Mutating a minibinder against a catalase immune-responsive domain

The target is a catalase immune-responsive domain-containing protein from Verrucomicrobiota.

Target sequence: MSGCGEEKYTGPESVSPGEVNTVMNESFADASEDVKKVVQDMLVSYSKSDFTKASAIVQALLTRKDITDSQRQMASRCLMTVNDEMQRAIAEKGDRKAEQYLRHLNATK

Starting binder, the first reference: SEELFRAYQAFEIYFVWYATHPDNERAIRMLERAKARLKKYFEKYKDGLSDEMYDLITTFMKDVEDWVNN

Computed backbone of the complex, before any changes:
């Protein structure tokens, strides 16, 4: 029985922050060495709470032509999580790095 | 701003839809609308962006355009 291809829009569902490492490693297990290196760079940045850098790396993954549709979908789900973490770190968390960064942005005017 | 961030997120979402369903004409149209909205809010708010956020948004818009045109 063939699966019916869904042609309608389905927005990504974010993953929990604690699952990002696991799901990215699992989804990209079969990827090329170059792609896996990009994934590891993203996960390193994520583990250090460098969410702006992690976001940039995931965006680079999203636009690659050498990943599968399933890998792109998981990267998109993780990007939603990373972007939420970035916004939360800036807006409410007492994360000194995010708060100092925001203050420097405001001070440059 | 929240408007710019929401427009940016919508653009990412519609790009993934287009990339996974490239034959879907509705996905193409929605991506173009999301791009136009993102450009509008980017121009409105770009002076308040960090260099990192500026580069994040502009690089993604360029990469998506290259994808669509290839």
């Amino acid at each position: 029985m063939s699966g019916c291809g869904e042609e309608k829009y389905t927005g990504p569902e974010s993953v929990s922050p604690g699952e990002v490492n696991t799901v990215m490693n699992e989804s990209f297990a079969d990827a090329s060495e170059d792609v896996k290196k990009v994934v590891q760079d993203m996960l390193v940045s994520y583990s250090k709470s460098d969410f702006t850098k992690a976001s940039a790396i995931v965006q680079a993954l999203l636009t690659r032509k050498d990943i599968t549709d399933s890998q792109r979908q998981m990267a998109s789900r993780c990007l939603m999580t990373v972007n939420d973490e970035m916004q939360r770190a800036i807006a409410e968390k007492g994360d000194r790095k995010a708060e100092q960064y925001l203050r420097h942005l405001n001070a440059t005017k | 701003s929240e408007e710019l961030f929401r427009a940016y997120q919508a653009f990412e979402i519609y790009f993934v839809w287009y990339a996974t369903h490239p034959d879907n004409e509705r996905a193409i149209r929605m991506l173009e609308r999301a791009k136009a909205r993102l450009k509008k809010y980017f121009e409105k708010y770009k002076d308040g962006l960090s260099d990192e956020m500026y580069d994040l948004i502009t690089t993604f818009m360029k990469d998506v355009e290259d994808w669509v045109n290839n």

All structures and binding outcomes here are computed, and none has been checked by experiment.

What does E12Q+N24K do to the starting binder?

Prediction: Computed binding goes up sharply, and this mutant becomes the reference. In helix 1, Q12 keeps the contact E12 makes with target L79 and adds hydrogen bonds to target Q59 and N83, plausibly because an amide can both donate and accept them. Binder T20 also gains contact with target R72. In helix 2, N24 grazes target E7 and K24 has no lasting partner, so E12Q is the likelier contributor, though it is not tested alone.

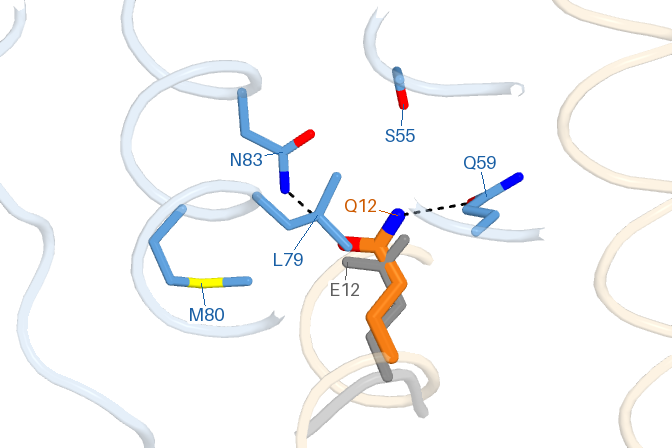
E12Q, with the old side chain in gray, the new one in orange, and target S55, Q59, L79, M80 and N83 in blue. In every panel, a dashed line is a polar contact in that particular model; the text counts only contacts that most of the models share.

How does W17Y compare with the new reference?

Prediction: It is predicted to be neutral and is not kept. Either ring at this helix 1 position rests against target Y9, suggesting that the smaller aromatic is enough. Binder A19 loses contact with target R72 at no evident cost.

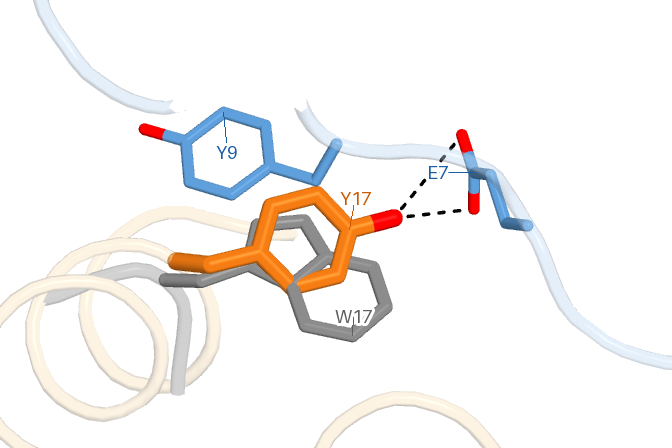
W17Y beside target E7 and Y9.

What happens with V16L?

Prediction: The mutant is a far poorer predicted binder, so V16 stays. This helix 1 valine sits against target L62 and S76, and leucine reaches target P12 as well. However, binder Q9 loses target M80 and N83, and binder F15 loses target L62. The longer side chain may wedge its neighbors away from the surface.

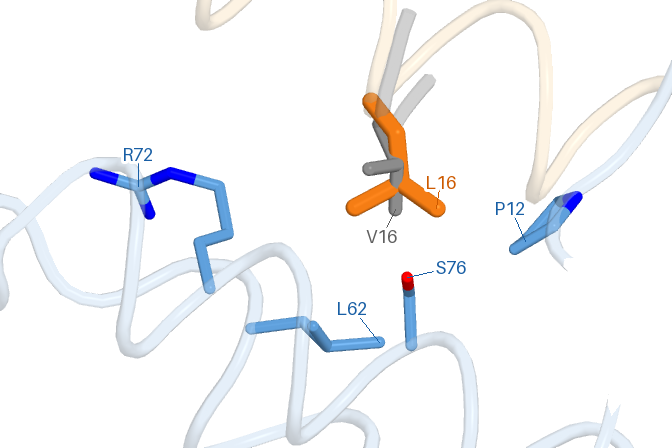
V16L among target P12, L62, R72 and S76.

Does R26E change anything?

Prediction: Computed binding stays about the same, and the reference stands. R26 in helix 2 only brushes target E6, and E26 makes no consistent contact. The position seems too peripheral for a charge reversal to matter.

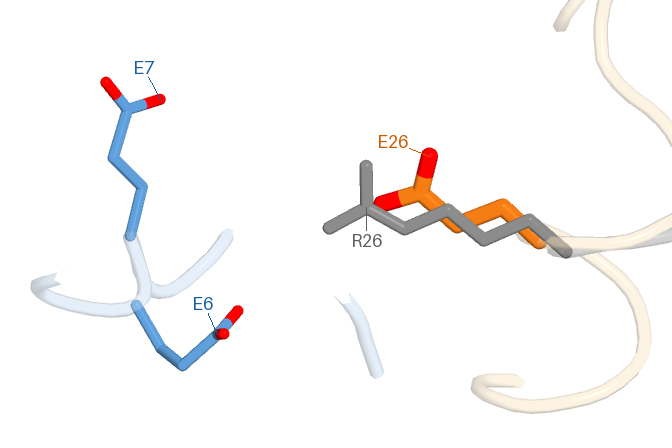
R26E near target E6 and E7.

What is the effect of Q12E+N70S?

Prediction: The pair is expected to hurt badly and is dropped. E12 retains the hydrogen bonds to target Q59 and N83 and the contact with target L79. At the binder's tail, S70 hydrogen-bonds to target K65, which N70 only grazes. These direct contacts do not explain the decline, but binder Q9 loses target M80 and N83, and binder A19 loses target R72. Partly burying a charge at position 12 may be costly, although N70S could share the blame.

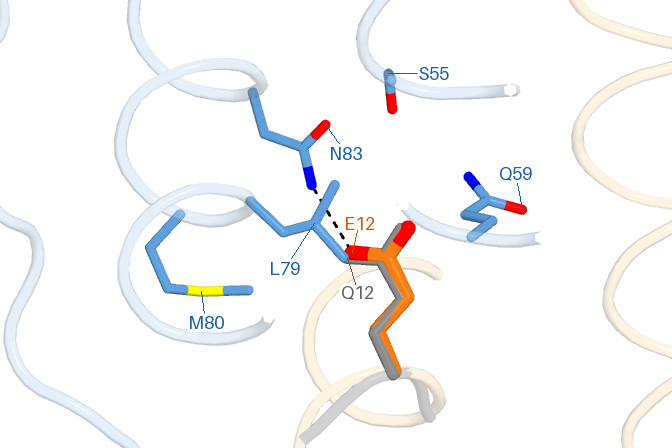
Q12E with target S55, Q59, L79, M80 and N83.

How does M53I+W67D fare?

Prediction: Computed binding goes down steeply, and neither helix 3 mutation is kept. M53 lies against target M86, whereas I53 just skims target I90. W67 spans target T63, R64, K65 and R72, while the short aspartate hardly reaches T63 and K65. Binder Y8 and Q9 lose contacts too. A negative charge near this basic patch apparently cannot offset the packing lost at the two sites.

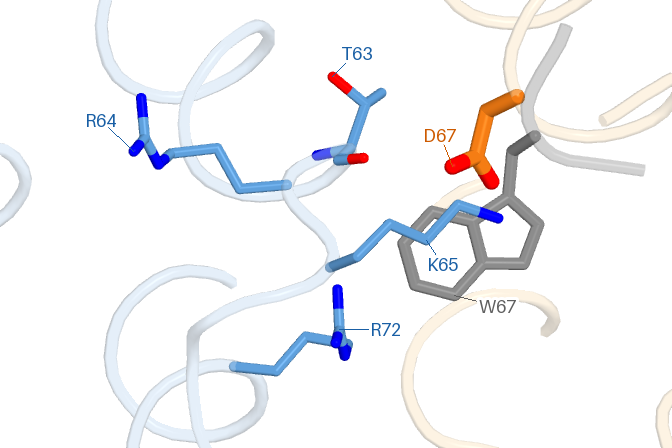
W67D beside target T63, R64, K65 and R72.

What about Q12M?

Prediction: It is a poorer predicted binder, so Q12 remains. Methionine nestles against target L62, L79 and M80 but gives up the hydrogen bonds to target Q59 and N83. Binder F15 also loses target L62, and binder T20 loses target R72. This single mutation suggests that the site values a neutral hydrogen-bonding group above extra hydrophobic contact.

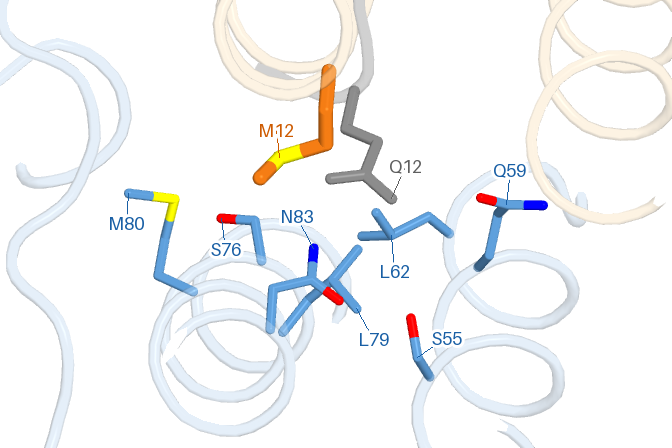
Q12M among target Q59, L62, L79, M80 and N83.

What does F60V do?

Prediction: It is predicted to be strongly deleterious and is set aside. From helix 3, F60 covers target Q59 and T63, but valine reaches only Q59. The binder shifts on the target, with its Y8 losing target Q59 and its Q9 losing target M80. The ring's bulk probably helps seat both contacting helices.

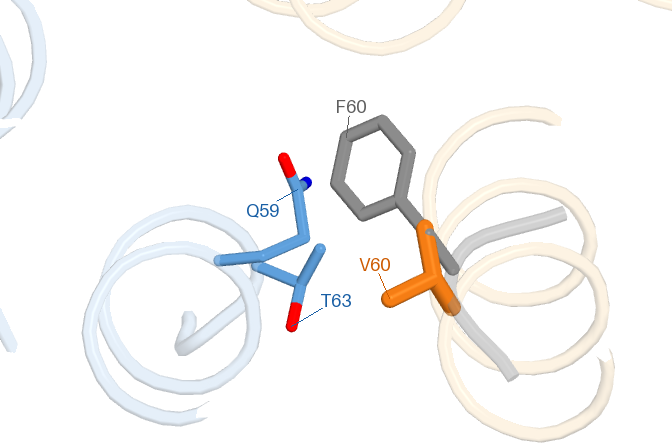
F60V facing target Q59 and T63.

How does the binder respond to A19L+M53F?

Prediction: Computed binding goes far down, leaving the reference unchanged. In helix 1, L19 adds target L62 to the contact alanine has with target R72, while F53 loses target M86 and finds no stable replacement. The binder settles differently: its Q12 trades a hydrogen bond to target N83 for one to target S55, and its F5 and Q9 lose contacts. Either larger side chain could be forcing the move.

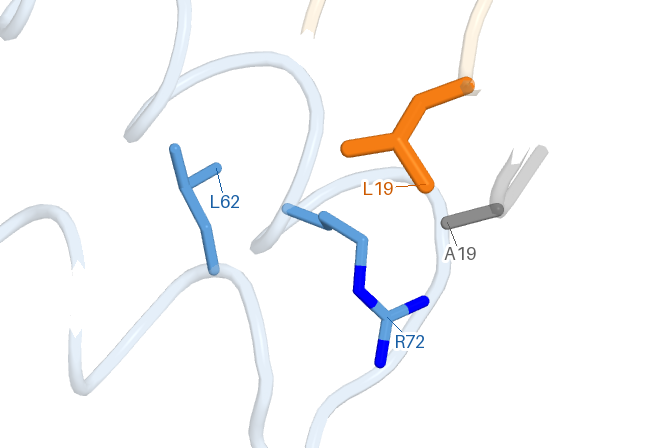
A19L next to target L62 and R72.

What comes of W67Y?

Prediction: This mutant is a better predicted binder and becomes the reference. Tyrosine gives up target R64 but still lies against target T63, K65 and R72, and it gains a backbone-mediated hydrogen bond with K65. Binder N70 gains one with that lysine too, and binder T20 now hydrogen-bonds to target Q73. The smaller ring may let this end of the binder fit more closely against the target's loop.

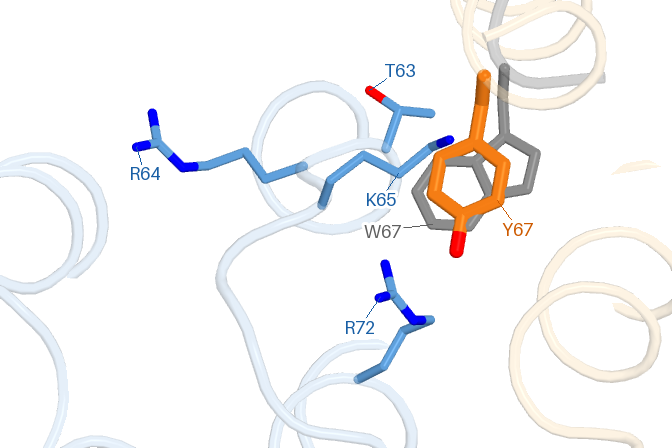
W67Y with target T63, R64, K65 and R72.

And Y67F?

Prediction: The mutation is predicted to be neutral, and Y67 is retained. Phenylalanine makes the same contacts, including the backbone hydrogen bond with target K65, while binder L56 adds packing against target Q59. Tyrosine's advantage over tryptophan therefore seems to come from ring size or shape, with little owed to the hydroxyl.

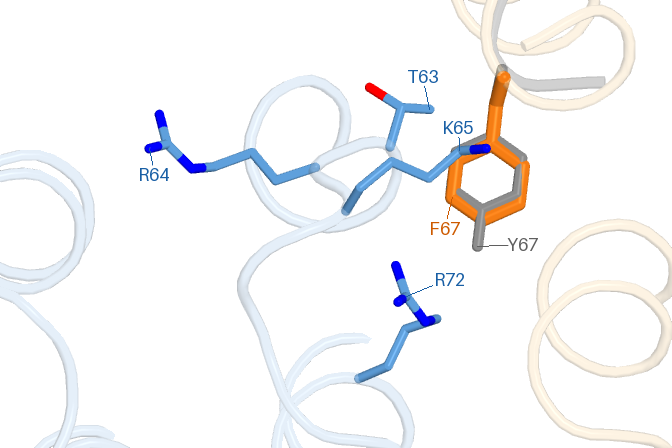
Y67F with target T63, R64, K65 and R72.

Does W17L make a difference?

Prediction: Computed binding is essentially unchanged, and so is the reference. Leucine only brushes target Y9, on which the tryptophan rests, and binder T20 loses its hydrogen bond to target Q73. Together with W17Y, this suggests that the large ring at position 17 contributes little.

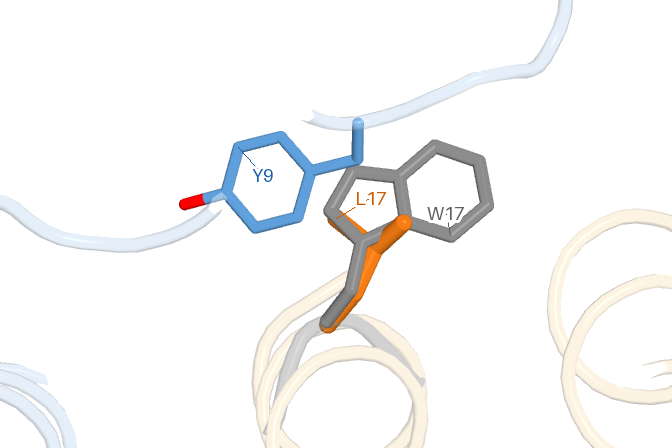
W17L beside target Y9.

What follows from M30R+L56F?

Prediction: The result is a much poorer predicted binder, which is discarded. M30 in helix 2 merely grazes target E6, and R30 has no lasting contact. L56 in helix 3 fits against target S55 and A56 and has a backbone hydrogen bond with target Q59. F56 loses that bond and meets target T52 and A56 as the binder moves, costing binder Q9 and T20 contacts. Crowding by the ring is a plausible cause, though M30R cannot be excluded.

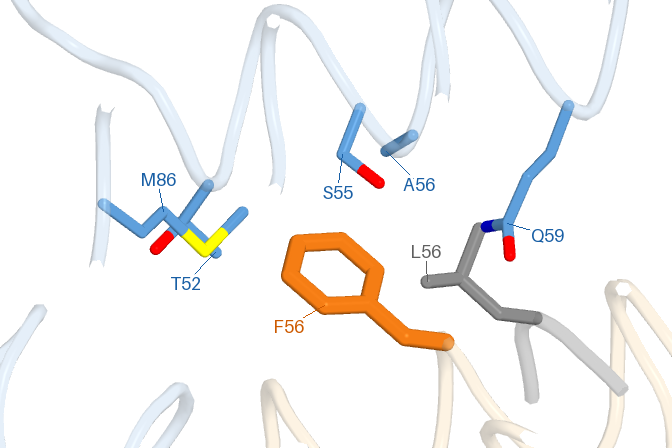
L56F among target T52, S55, A56, Q59 and M86.

How does F5M+Y8G turn out?

Prediction: It is expected to hurt severely and is not carried forward. In helix 1 of the reference, F5 lies across target N83, M86 and Q87, while Y8 both touches and hydrogen-bonds to target Q59. The mutant cannot be placed reliably on the target, so its contacts are unknown. Losing both rings probably removes important packing, and glycine may also weaken the helix.

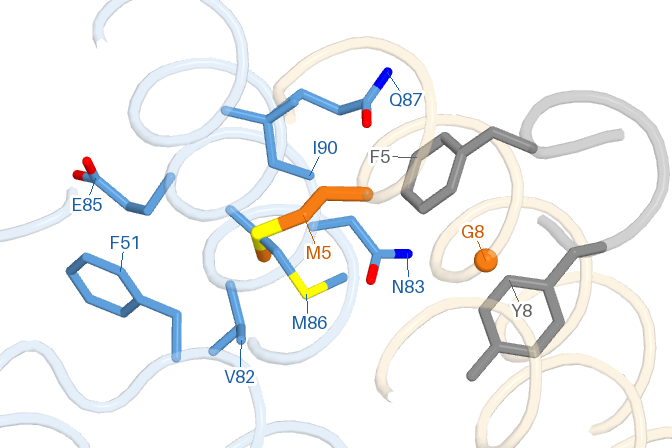
F5M+Y8G laid onto the reference pose, near target residues including N83, M86 and Q87.

What does Q9T change?

Prediction: It is expected neither to help nor to hurt, and Q9 stays. Threonine at this helix 1 position keeps the contact with target M80 but lacks glutamine's hydrogen bond to target N83. The bond from binder T20 to target Q73 also disappears, so both bonds look dispensable.

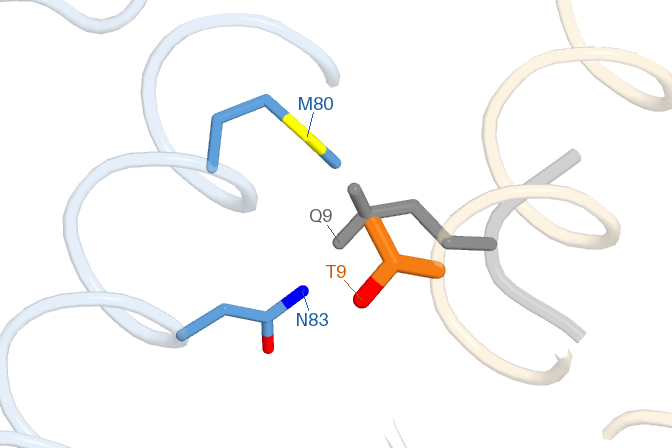
Q9T beside target M80 and N83.

Where does F15N+L56F leave the binder?

Prediction: Computed binding goes down heavily, and the reference is kept. F15 in helix 1 normally covers target L62 and T63, and binder L56 sits against target S55 and A56. No trustworthy arrangement emerges for the mutant. A small, polar asparagine would cover the leucine poorly, but L56F also appears in an earlier large decline, so the effects cannot be separated.

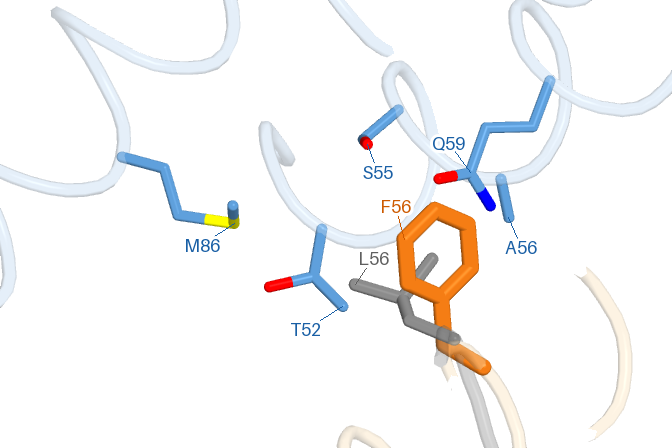
L56F laid onto the reference pose, with target T52, S55, A56, Q59 and M86.

What happens with V16A?

Prediction: It is predicted to be highly deleterious, so valine is retained. In place of firm contact with target L62 and S76, alanine only skims them and target P12, L79 and M80. The binder shifts, and its F5 and Q9 lose contacts. Since leucine also fares badly, this site appears to need a side chain close to valine in size.

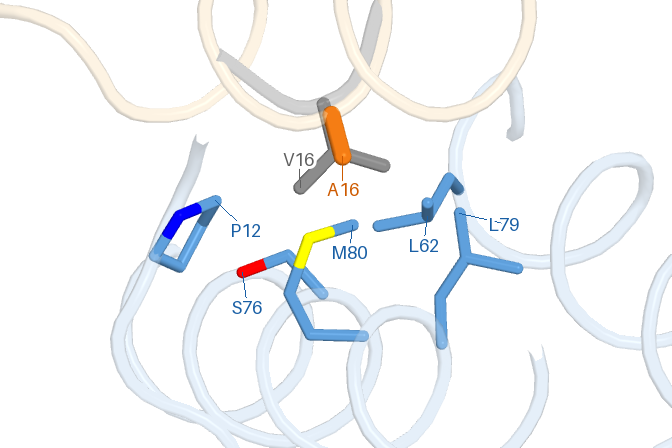
V16A with the old binder laid onto the new pose, among target P12, L62, S76, L79 and M80.

What is the effect of Y8K+M53F?

Prediction: This is a far poorer predicted binder and is not adopted. The mutations replace the tyrosine that engages target Q59 and the methionine that meets target M86, and the resulting complex is too uncertain to show new contacts. Flexible lysine may substitute poorly for a ring, and rigid phenylalanine for a pliable methionine, but neither is tested alone.

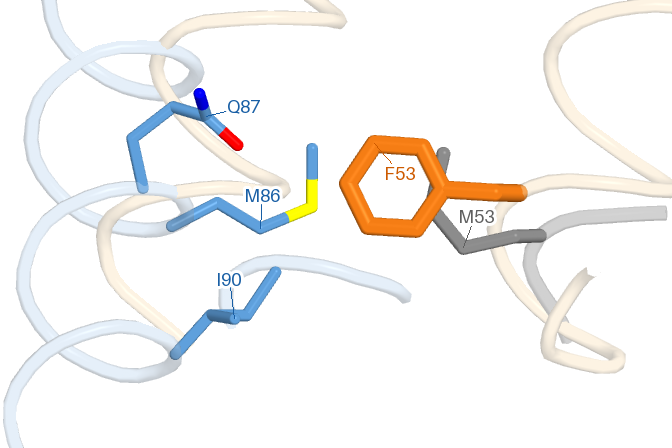
M53F laid onto the reference pose, near target M86, Q87 and I90.

The best design overall carries E12Q+N24K+W67Y. It is a far better predicted binder than the starting design, and its interface is modelled with confidence.

Final binder: SEELFRAYQAFQIYFVWYATHPDKERAIRMLERAKARLKKYFEKYKDGLSDEMYDLITTFMKDVEDYVNN

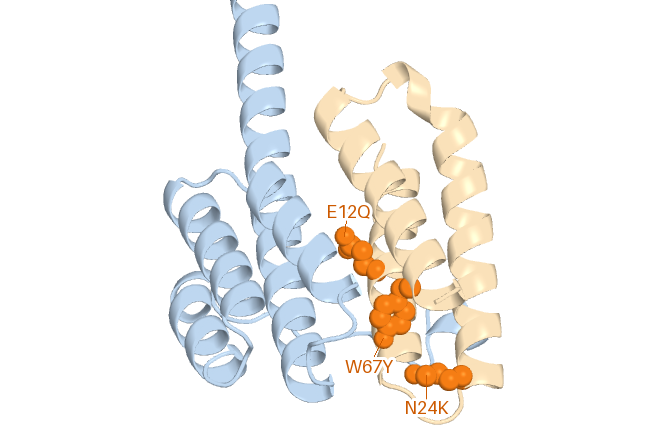
The whole final complex, with the target in pale blue, the binder in pale orange and the side chains that differ from the start as orange spheres.

What does this target want from a binder?

The predictions favor a closely fitted face built from binder helices 1 and 3. Single mutations give the clearest guidance: a neutral amide at binder position 12 to bridge target Q59 and N83, valine at 16 against target L62 and S76, phenylalanine at 60 over target Q59 and T63, and tyrosine or phenylalanine at 67 beside target T63, K65 and R72. Paired mutations suggest, less firmly, keeping the binder's aromatic F5, Y8 and F15, its small A19, and its aliphatic M53 and L56. Binder positions 9, 17 and 26 tolerate the substitutions tried.

The predictions disfavor enlarging or shrinking binder V16, trading F60 for a small side chain, and replacing Q12 with methionine or, probably, an acid. They also caution against stripping the rings from binder positions 5, 8, 15 and 67 or adding rings at 53 and 56. A mutation that gains a local contact can still lower computed binding, apparently by unsettling the rest of the interface.